The binder covers a surface of a DUF3168 domain-containing protein made mostly of strands and loops, where nonpolar side chains lie among arginines, aspartates and exposed backbone.

Target sequence: MRIDPVAVVFAFLSARKDLAGHVTGDLVGREPSETTIYLEHAGGHRVVRDRMDRADITYQVYAEDRSVAAELAYRVREALLEELPGRAVGEALVLDAAEAISPRYFPDTTSREHTYQGEVTVFITDS

Starting binder: LSPAEQTIEDMEQFFRPVVKNDDDDGGDDDDGKKKKEELKDETDEILDEFVKLVKRADDKKVVNLKTTLSKMLEVFKSSLRSIIRKQ

Modelled complex:
């Protein structure tokens, strides 16, 4: 069975009370005033034949207040790096999570939103 | 031994007899030696990745460490066994 790494990370973040209200897989209908955590699959490959997937996941945090966006981005970072490894999420076991890119500021001049984006590499297998 | 050291030792004991039991010197075949070197390089890369993951998990004190290390061992053993059997 193929595991979708984005769905695993989405389910994990959505289970956390302080993050659940912000996590979305779809930006359609979103207002710029909505503080948002958006996840993208940035790439990946099988590391150990068909037994383990290595996936690069970006997280993009949007908020009207820059300090809010930054604080939330670093909270997502901490959850992924410190709490996700070793956790079973549905039928998946997350073996490891490593930082690929620390949160960086990306201003959106069109919407006047503050965006922080980071990237983690996750290693996932069947539980 | 630490959980990581025990897990690494378990992997080494699992593959030592297979790696050391090298009997392809009977035929002086350059293709055989090249394939053996490529097999060794591939298994070394897999073992290096295994060691890195095991040490990181122990270093972080991940949730369910024993289960996580046991699963890492299972997954990597299966991969190495598959590569060796193709020879």
């Amino acid at each position: 069975m193929r595991i979708d790494p984005v769905a695993v990370v989405f389910a994990f973040l959505s289970a956390r009370k302080d993050l659940a209200g912000h996590v979305t897989g779809d930006l359609v209908g979103r207002e710029p005033s909505e503080t948002t955590i958006y996840l993208e699959h940035a790439g990946g490959h099988r590391v150990v034949r068909d037994r383990m997937d290595r996936a690069d996941i970006t997280y993009q945090v949007y908020a009207e207040d820059r300090s809010v966006a930054a604080e939330l981005a670093y909270r997502v970072r901490e959850a992924l790096l410190e709490e996700l490894p070793g956790r079973a999420v549905g039928e998946a076991l997350v073996l490891d999570a490593a930082e690929a890119i620390s949160p960086r500021y990306f201003p959106d001049t069109t919407s006047r939103e503050h965006t922080y984006q980071g990237e983690v590499t996750v290693f996932i297998t069947d539980s | 031994l630490s959980p990581a050291e025990q897990t690494i030792e378990d992997m080494e004991q699992f593959f030592r007899p297979v790696v050391k039991n090298d009997d392809d010197d009977g035929g002086d075949d350059d293709d055989g030696k090249k394939k053996k070197e490529e097999l060794k390089d591939e298994t070394d890369e897999i073992l290096d990745e295994f060691v890195k993951l095991v040490k990181r998990a122990d270093d972080k004190k991940v949730v369910n460490l024993k289960t996580t290390l046991s699963k890492m061992l299972e997954v990597f053993k299966s991969s190495l066994r598959s590569i060796i059997r193709k020879q």

At the start, the binder's second helix lies across target V47, M52, F123 and D96. The following loop meets target P85 and G86, and the third helix runs from target L93 and L95 to V48 and R51. All structures and outcomes here are computed, and none is measured in an experiment.

## Variant 1

Binder loop residue N64 grazes target G86. Should N64->K be considered a gain-of-binding variant?

Result: No, predicted binding falls sharply. No reliable pose emerges, so contacts cannot explain the loss.

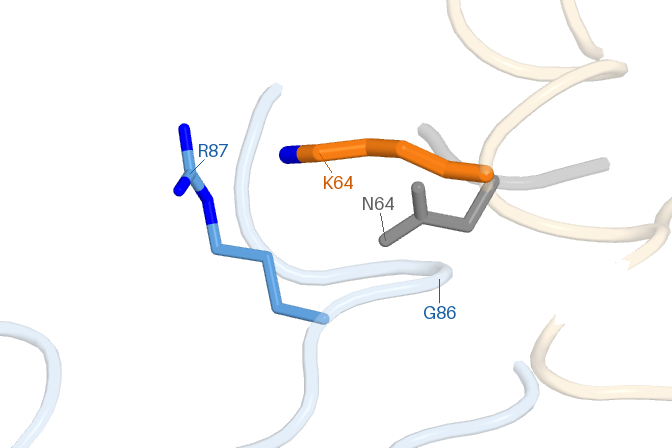
N64->K near target G86 and R87, with the old side chain gray, the new one orange and target residues blue. Each close-up shows one of several predicted models, with close polar atoms joined by dashes; the description keeps to bonds found in a majority of the models.

## Variant 2

D59, in the binder's second helix, has no lasting target contact. Is D59->R worse at binding than the starting design?

Result: No, it is predicted to be better and becomes the best design so far. The arginine also finds no steady partner, leaving the gain unexplained.

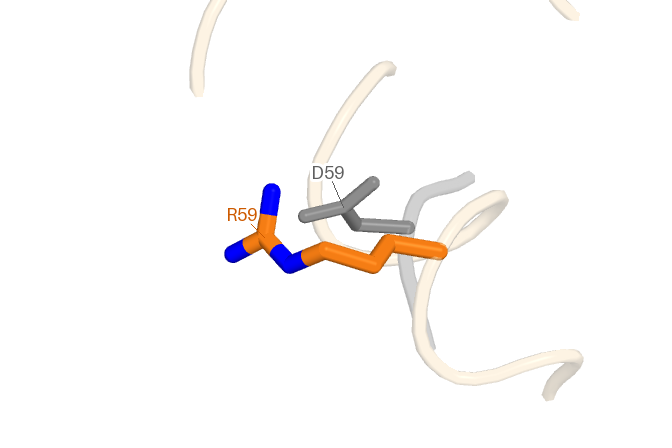
D59->R, with no target residue close enough to draw.

## Variant 3

In the third helix, binder K71 rests against target L93, L95 and T125, hydrogen-bonds to the D126 backbone and sits near R51. Binder M72 touches target L95. Does K71->E + M72->F outperform the best design so far?

Result: No, it is predicted to underperform badly, with no dependable pose. The shorter, acidic glutamate or the bulky ring may disrupt packing around target L95.

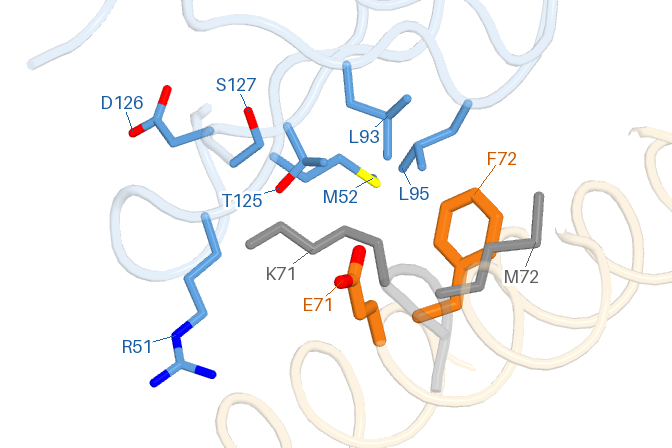
K71->E + M72->F near target R51, L93, L95, T125 and D126.

## Variant 4

With R59 in place, binder N64 hydrogen-bonds to the backbone of target G86. Suppose N64->K is introduced here: what happens to binding?

Result: It is expected to weaken greatly, again without a settled pose. Lysine is probably too long to reproduce asparagine's close fit against the backbone.

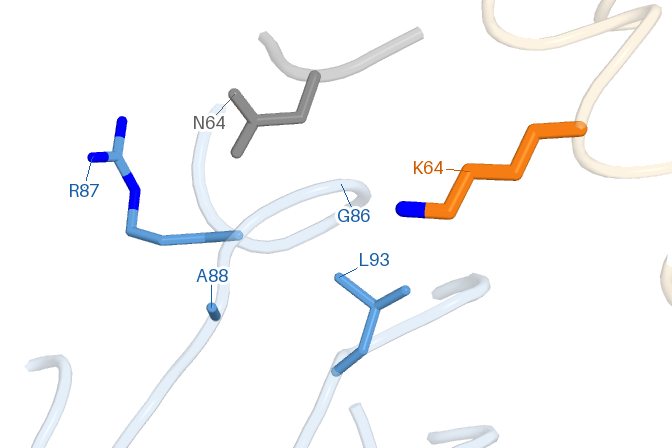
N64->K laid onto the earlier design's pose, near target G86, R87, A88 and L93.

## Variant 5

Binder K60 hydrogen-bonds to the backbone of target L81 and A97, while binder V75 leans on target R51. Does K60->L + V75->L count as a gain in binding?

Result: No, the computed loss is large and the pose uncertain. Leucine's side chain cannot make lysine's hydrogen bonds, though either replacement could be responsible.

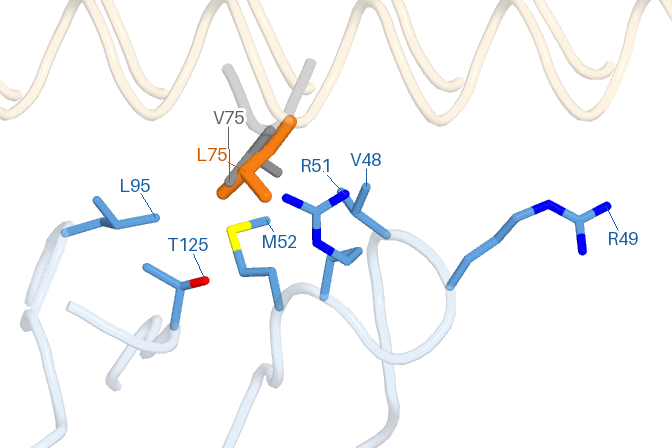
V75->L near target V48, R51, M52 and T125.

## Variant 6

Binder E49 forms a salt bridge with target R49, binder S78 brushes target D50 and R51, and binder K86 has no steady partner. Does E49->L + S78->L + K86->D bind worse than the best design so far?

Result: No, predicted binding is better, and all three replacements carry forward. Binder L49 meets target F123, binder L78 lies against target R51, and binder D86 and E42 form salt bridges with target R49. Added nonpolar contact and better charge pairing may both contribute.

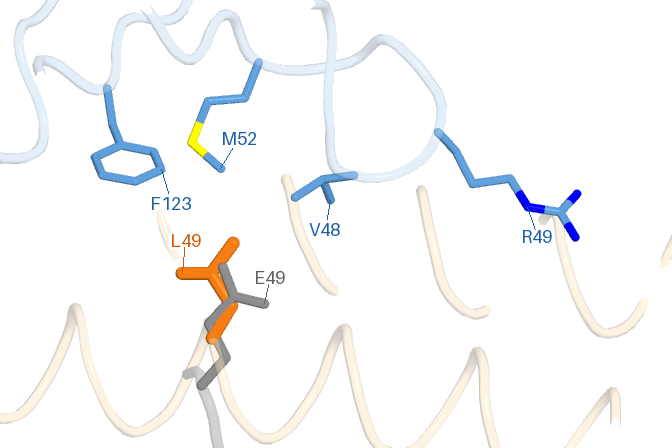
E49->L near target V48, R49, M52 and F123.

## Variant 7

Binder L49 touches target F123, and binder V63 touches target G86 and R87. Is it fair to say that L49->Y + V63->N outperforms the best design so far?

Result: No, it is modelled as far worse. The tyrosine also reaches target V47 and M52, and the asparagine bonds to the backbone of target E83 and P85. Binder V62, however, leaves target G86, and binder S79 and S82 leave target R49, suggesting that the new contacts disturb the wider fit.

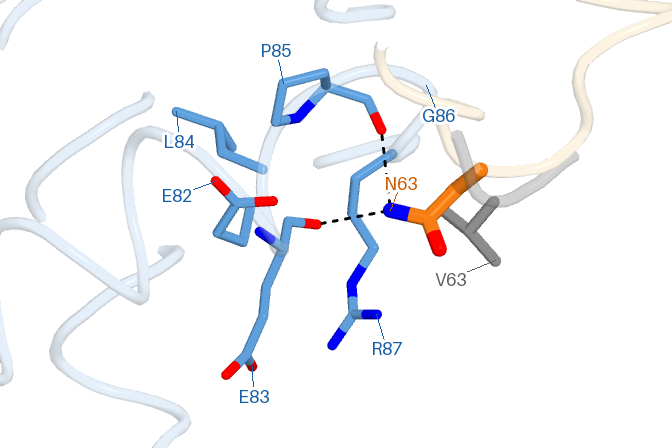
V63->N near target E83, P85, G86 and R87.

## Variant 8

Binder V62 sits against target P85 and G86, and binder L78 against target R51. What would V62->A + L78->Q do to binding?

Result: Predicted binding weakens greatly. Glutamine adds a hydrogen bond to target R51, but binder A62, V63 and N64 all lose contacts with target G86. A loosened loop is a plausible cause, although neither replacement is tested alone.

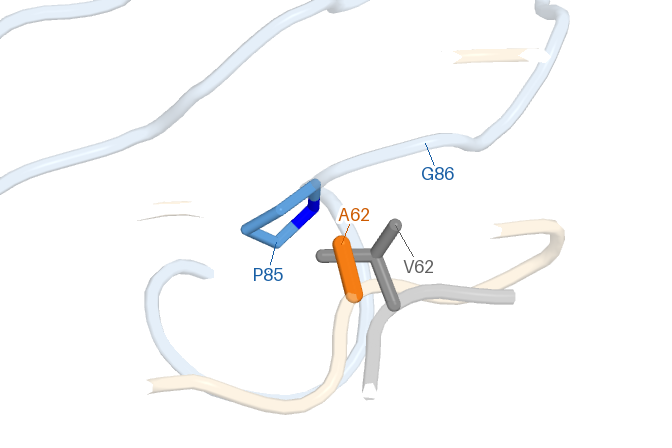
V62->A beside target P85 and G86.

## Variant 9

Binder I46, in the second helix, skims target R49, while binder L78 rests on target R51. Is I46->M + L78->F a gain-of-binding variant?

Result: No, predicted binding drops steeply, and no convincing pose remains. The longer methionine or the rigid ring may fit poorly beside these arginines.

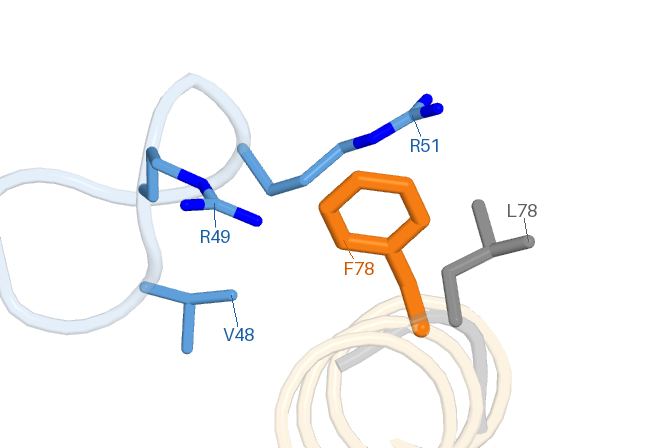
L78->F near target V48, R49 and R51.

## Variant 10

Binder V62 nestles against target P85 and G86. Is V62->L a worse binder than the best design so far?

Result: Yes, it is predicted to be much worse. Leucine keeps target P85 but loses G86, and binder V63 slips off target G86 and R87. Alanine loses target G86 too, so valine's size and branching seem to suit this spot.

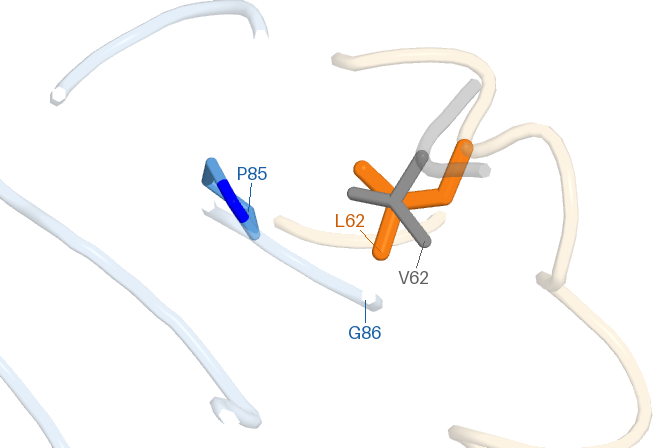
V62->L beside target P85 and G86.

## Variant 11

F76, in the binder's third helix, contacts target V48 and M52. Does F76->R beat the best design so far?

Result: No, its computed binding is far poorer, with no trustworthy pose. A positive charge is probably unwelcome on a nonpolar patch flanked by target R49 and R51.

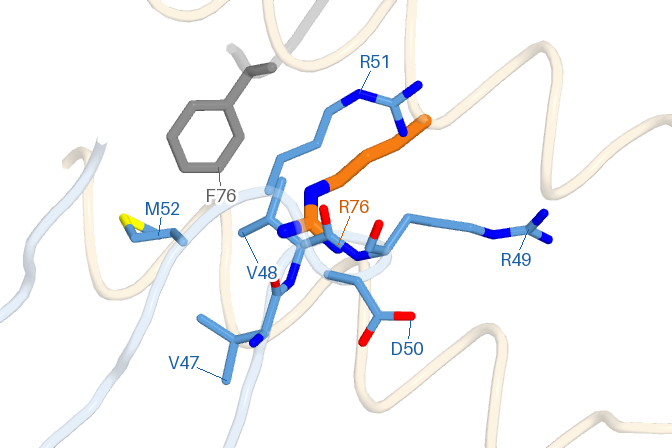
F76->R laid onto the earlier design's pose, near target V48, R49, R51 and M52.

## Variant 12

Binder F50 has no stable target contact, and binder S82 hydrogen-bonds to target R49. Suppose F50->L + S82->D is introduced: how does binding respond?

Result: It is predicted to improve, making this the best design so far. Binder D82 forms a salt bridge with target R51, while binder L50 only grazes target M52. Binder I46 and V75 take over from F76 against target V48. Charge pairing and repacking may both help, but their effects cannot be separated.

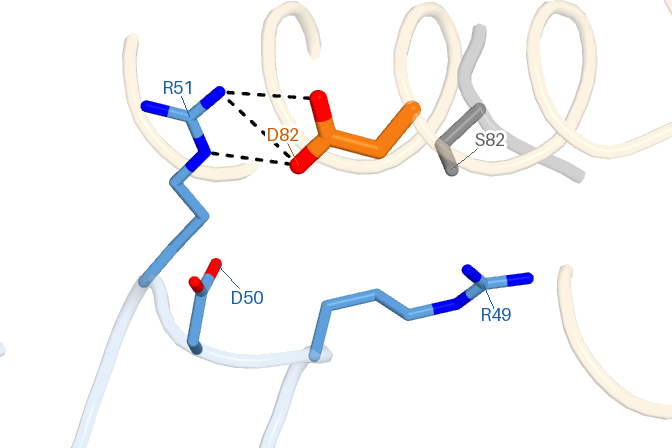
S82->D near target R49, D50 and R51.

## Variant 13

Binder S79 lightly touches target V48, R49 and R51. Should S79->G be counted as a gain in binding?

Result: No, the predicted loss is large. Local contact stays faint, but binder E42 loses its salt bridge to target R49, and binder N64 its bond to target G86. Glycine's flexibility may unsettle the third helix.

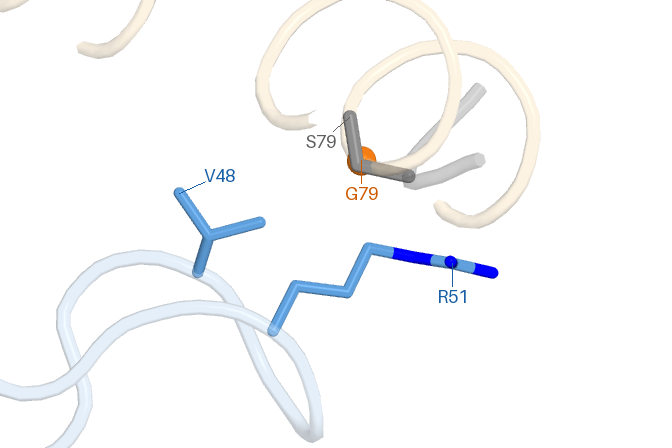
S79->G near target V48 and R51.

## Variant 14

Binder L39 makes no regular target contact, and binder I46 lies against target V48. Is L39->H + I46->S worse at binding than the best design so far?

Result: No, the predictions are comparable, and the pair is not kept. Serine still touches target V48, now joined by binder L50 and S79, which may compensate for its smaller size.

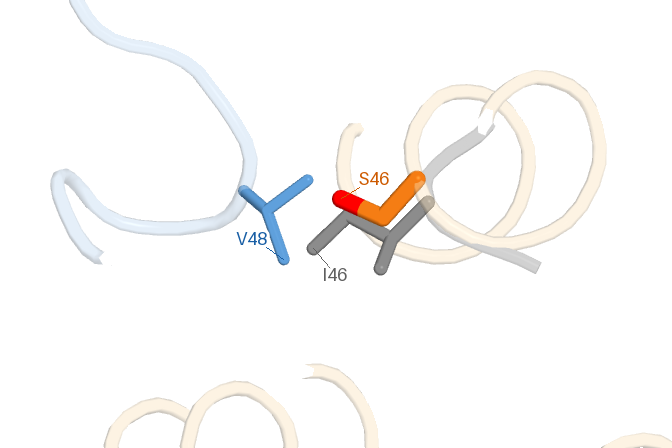
I46->S beside target V48.

## Variant 15

Binder Q6, in the first helix, has no steady target partner, while binder L78 contacts target R51. Can Q6->M + L78->E be said to outperform the best design so far?

Result: No, predicted binding is much weaker. Glutamate forms a salt bridge with target R51 and methionine brushes target F10, but the binder sits differently. The new charge pair apparently cannot make up for that shift.

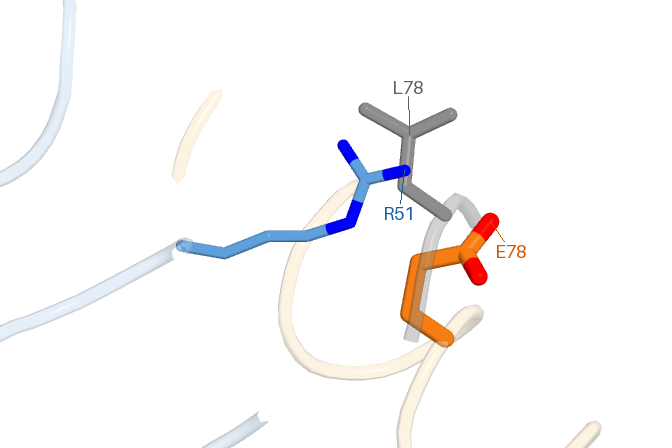
L78->E beside target R51.

## Variant 16

L53, in the binder's second helix, presses against target M52, D96 and F123. What happens to binding with L53->N?

Result: It is expected to weaken severely, and no firm pose is found. Polar asparagine probably suits this largely nonpolar patch poorly.

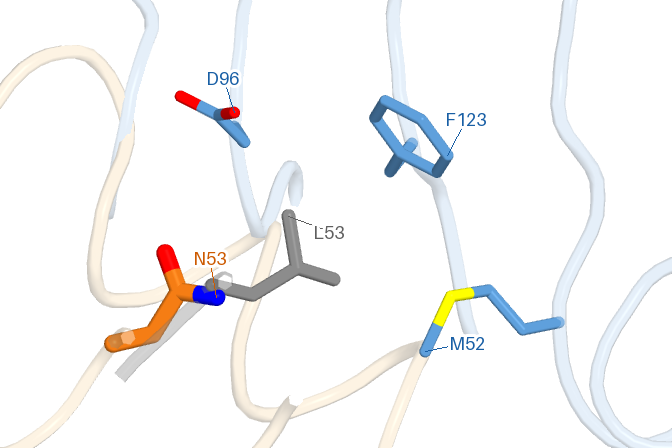
L53->N laid onto the earlier design's pose, near target M52, D96 and F123.

## Variant 17

Binder loop residue G26 has no lasting target contact. Binder K60 bonds to the backbone of target L81 and A97 and pairs with target D96. Does G26->K + K60->L gain binding?

Result: No, modelled binding falls heavily, without a reliable pose. Both variants containing K60->L fare this way, which points to lysine's polar contacts, though neither isolates the replacement.

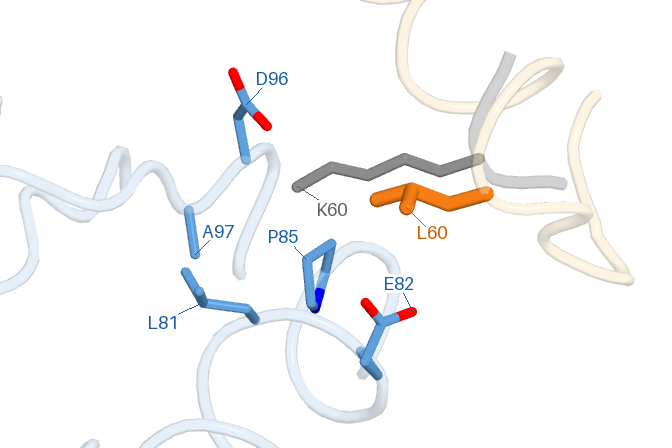
K60->L near target L81, D96 and A97.

## The final design

The best design overall is variant 12, carrying E49->L + F50->L + D59->R + S78->L + S82->D + K86->D. It is predicted to bind far better than the start, with a confidently modelled interface.

Final binder: LSPAEQTIEDMEQFFRPVVKNDDDDGGDDDDGKKKKEELKDETDEILDLLVKLVKRADRKKVVNLKTTLSKMLEVFKLSLRDIIRDQ

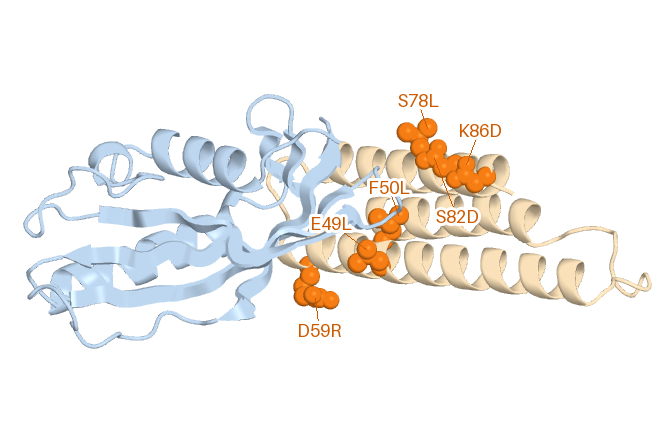
The final complex, with the target pale blue, the binder pale orange and side chains that differ from the start as orange spheres.

## What does this target want from a binder?

The predictions favor nonpolar packing bordered by polar partners. Binder L53 covers target M52 and F123, with binder L49 on target V47, binder V75 on target V48, and binder K71 and M72 on target L95. Basic binder R56 and K60 engage target D96 and nearby backbone. In the binder's loop, compact V62 and hydrogen-bonding N64 fit against target G86.

Near target R49 and R51, the predictions favor acidic side chains at binder positions 42, 82 and 86, with leucine at 78, although none is tested alone.

They disfavor asparagine at binder position 53, leucine at 62, lysine at 64, arginine at 76, glycine at 79 and, less certainly, losing lysine at 60. An added hydrogen bond or salt bridge seems to be of little use when the surrounding fit is disturbed.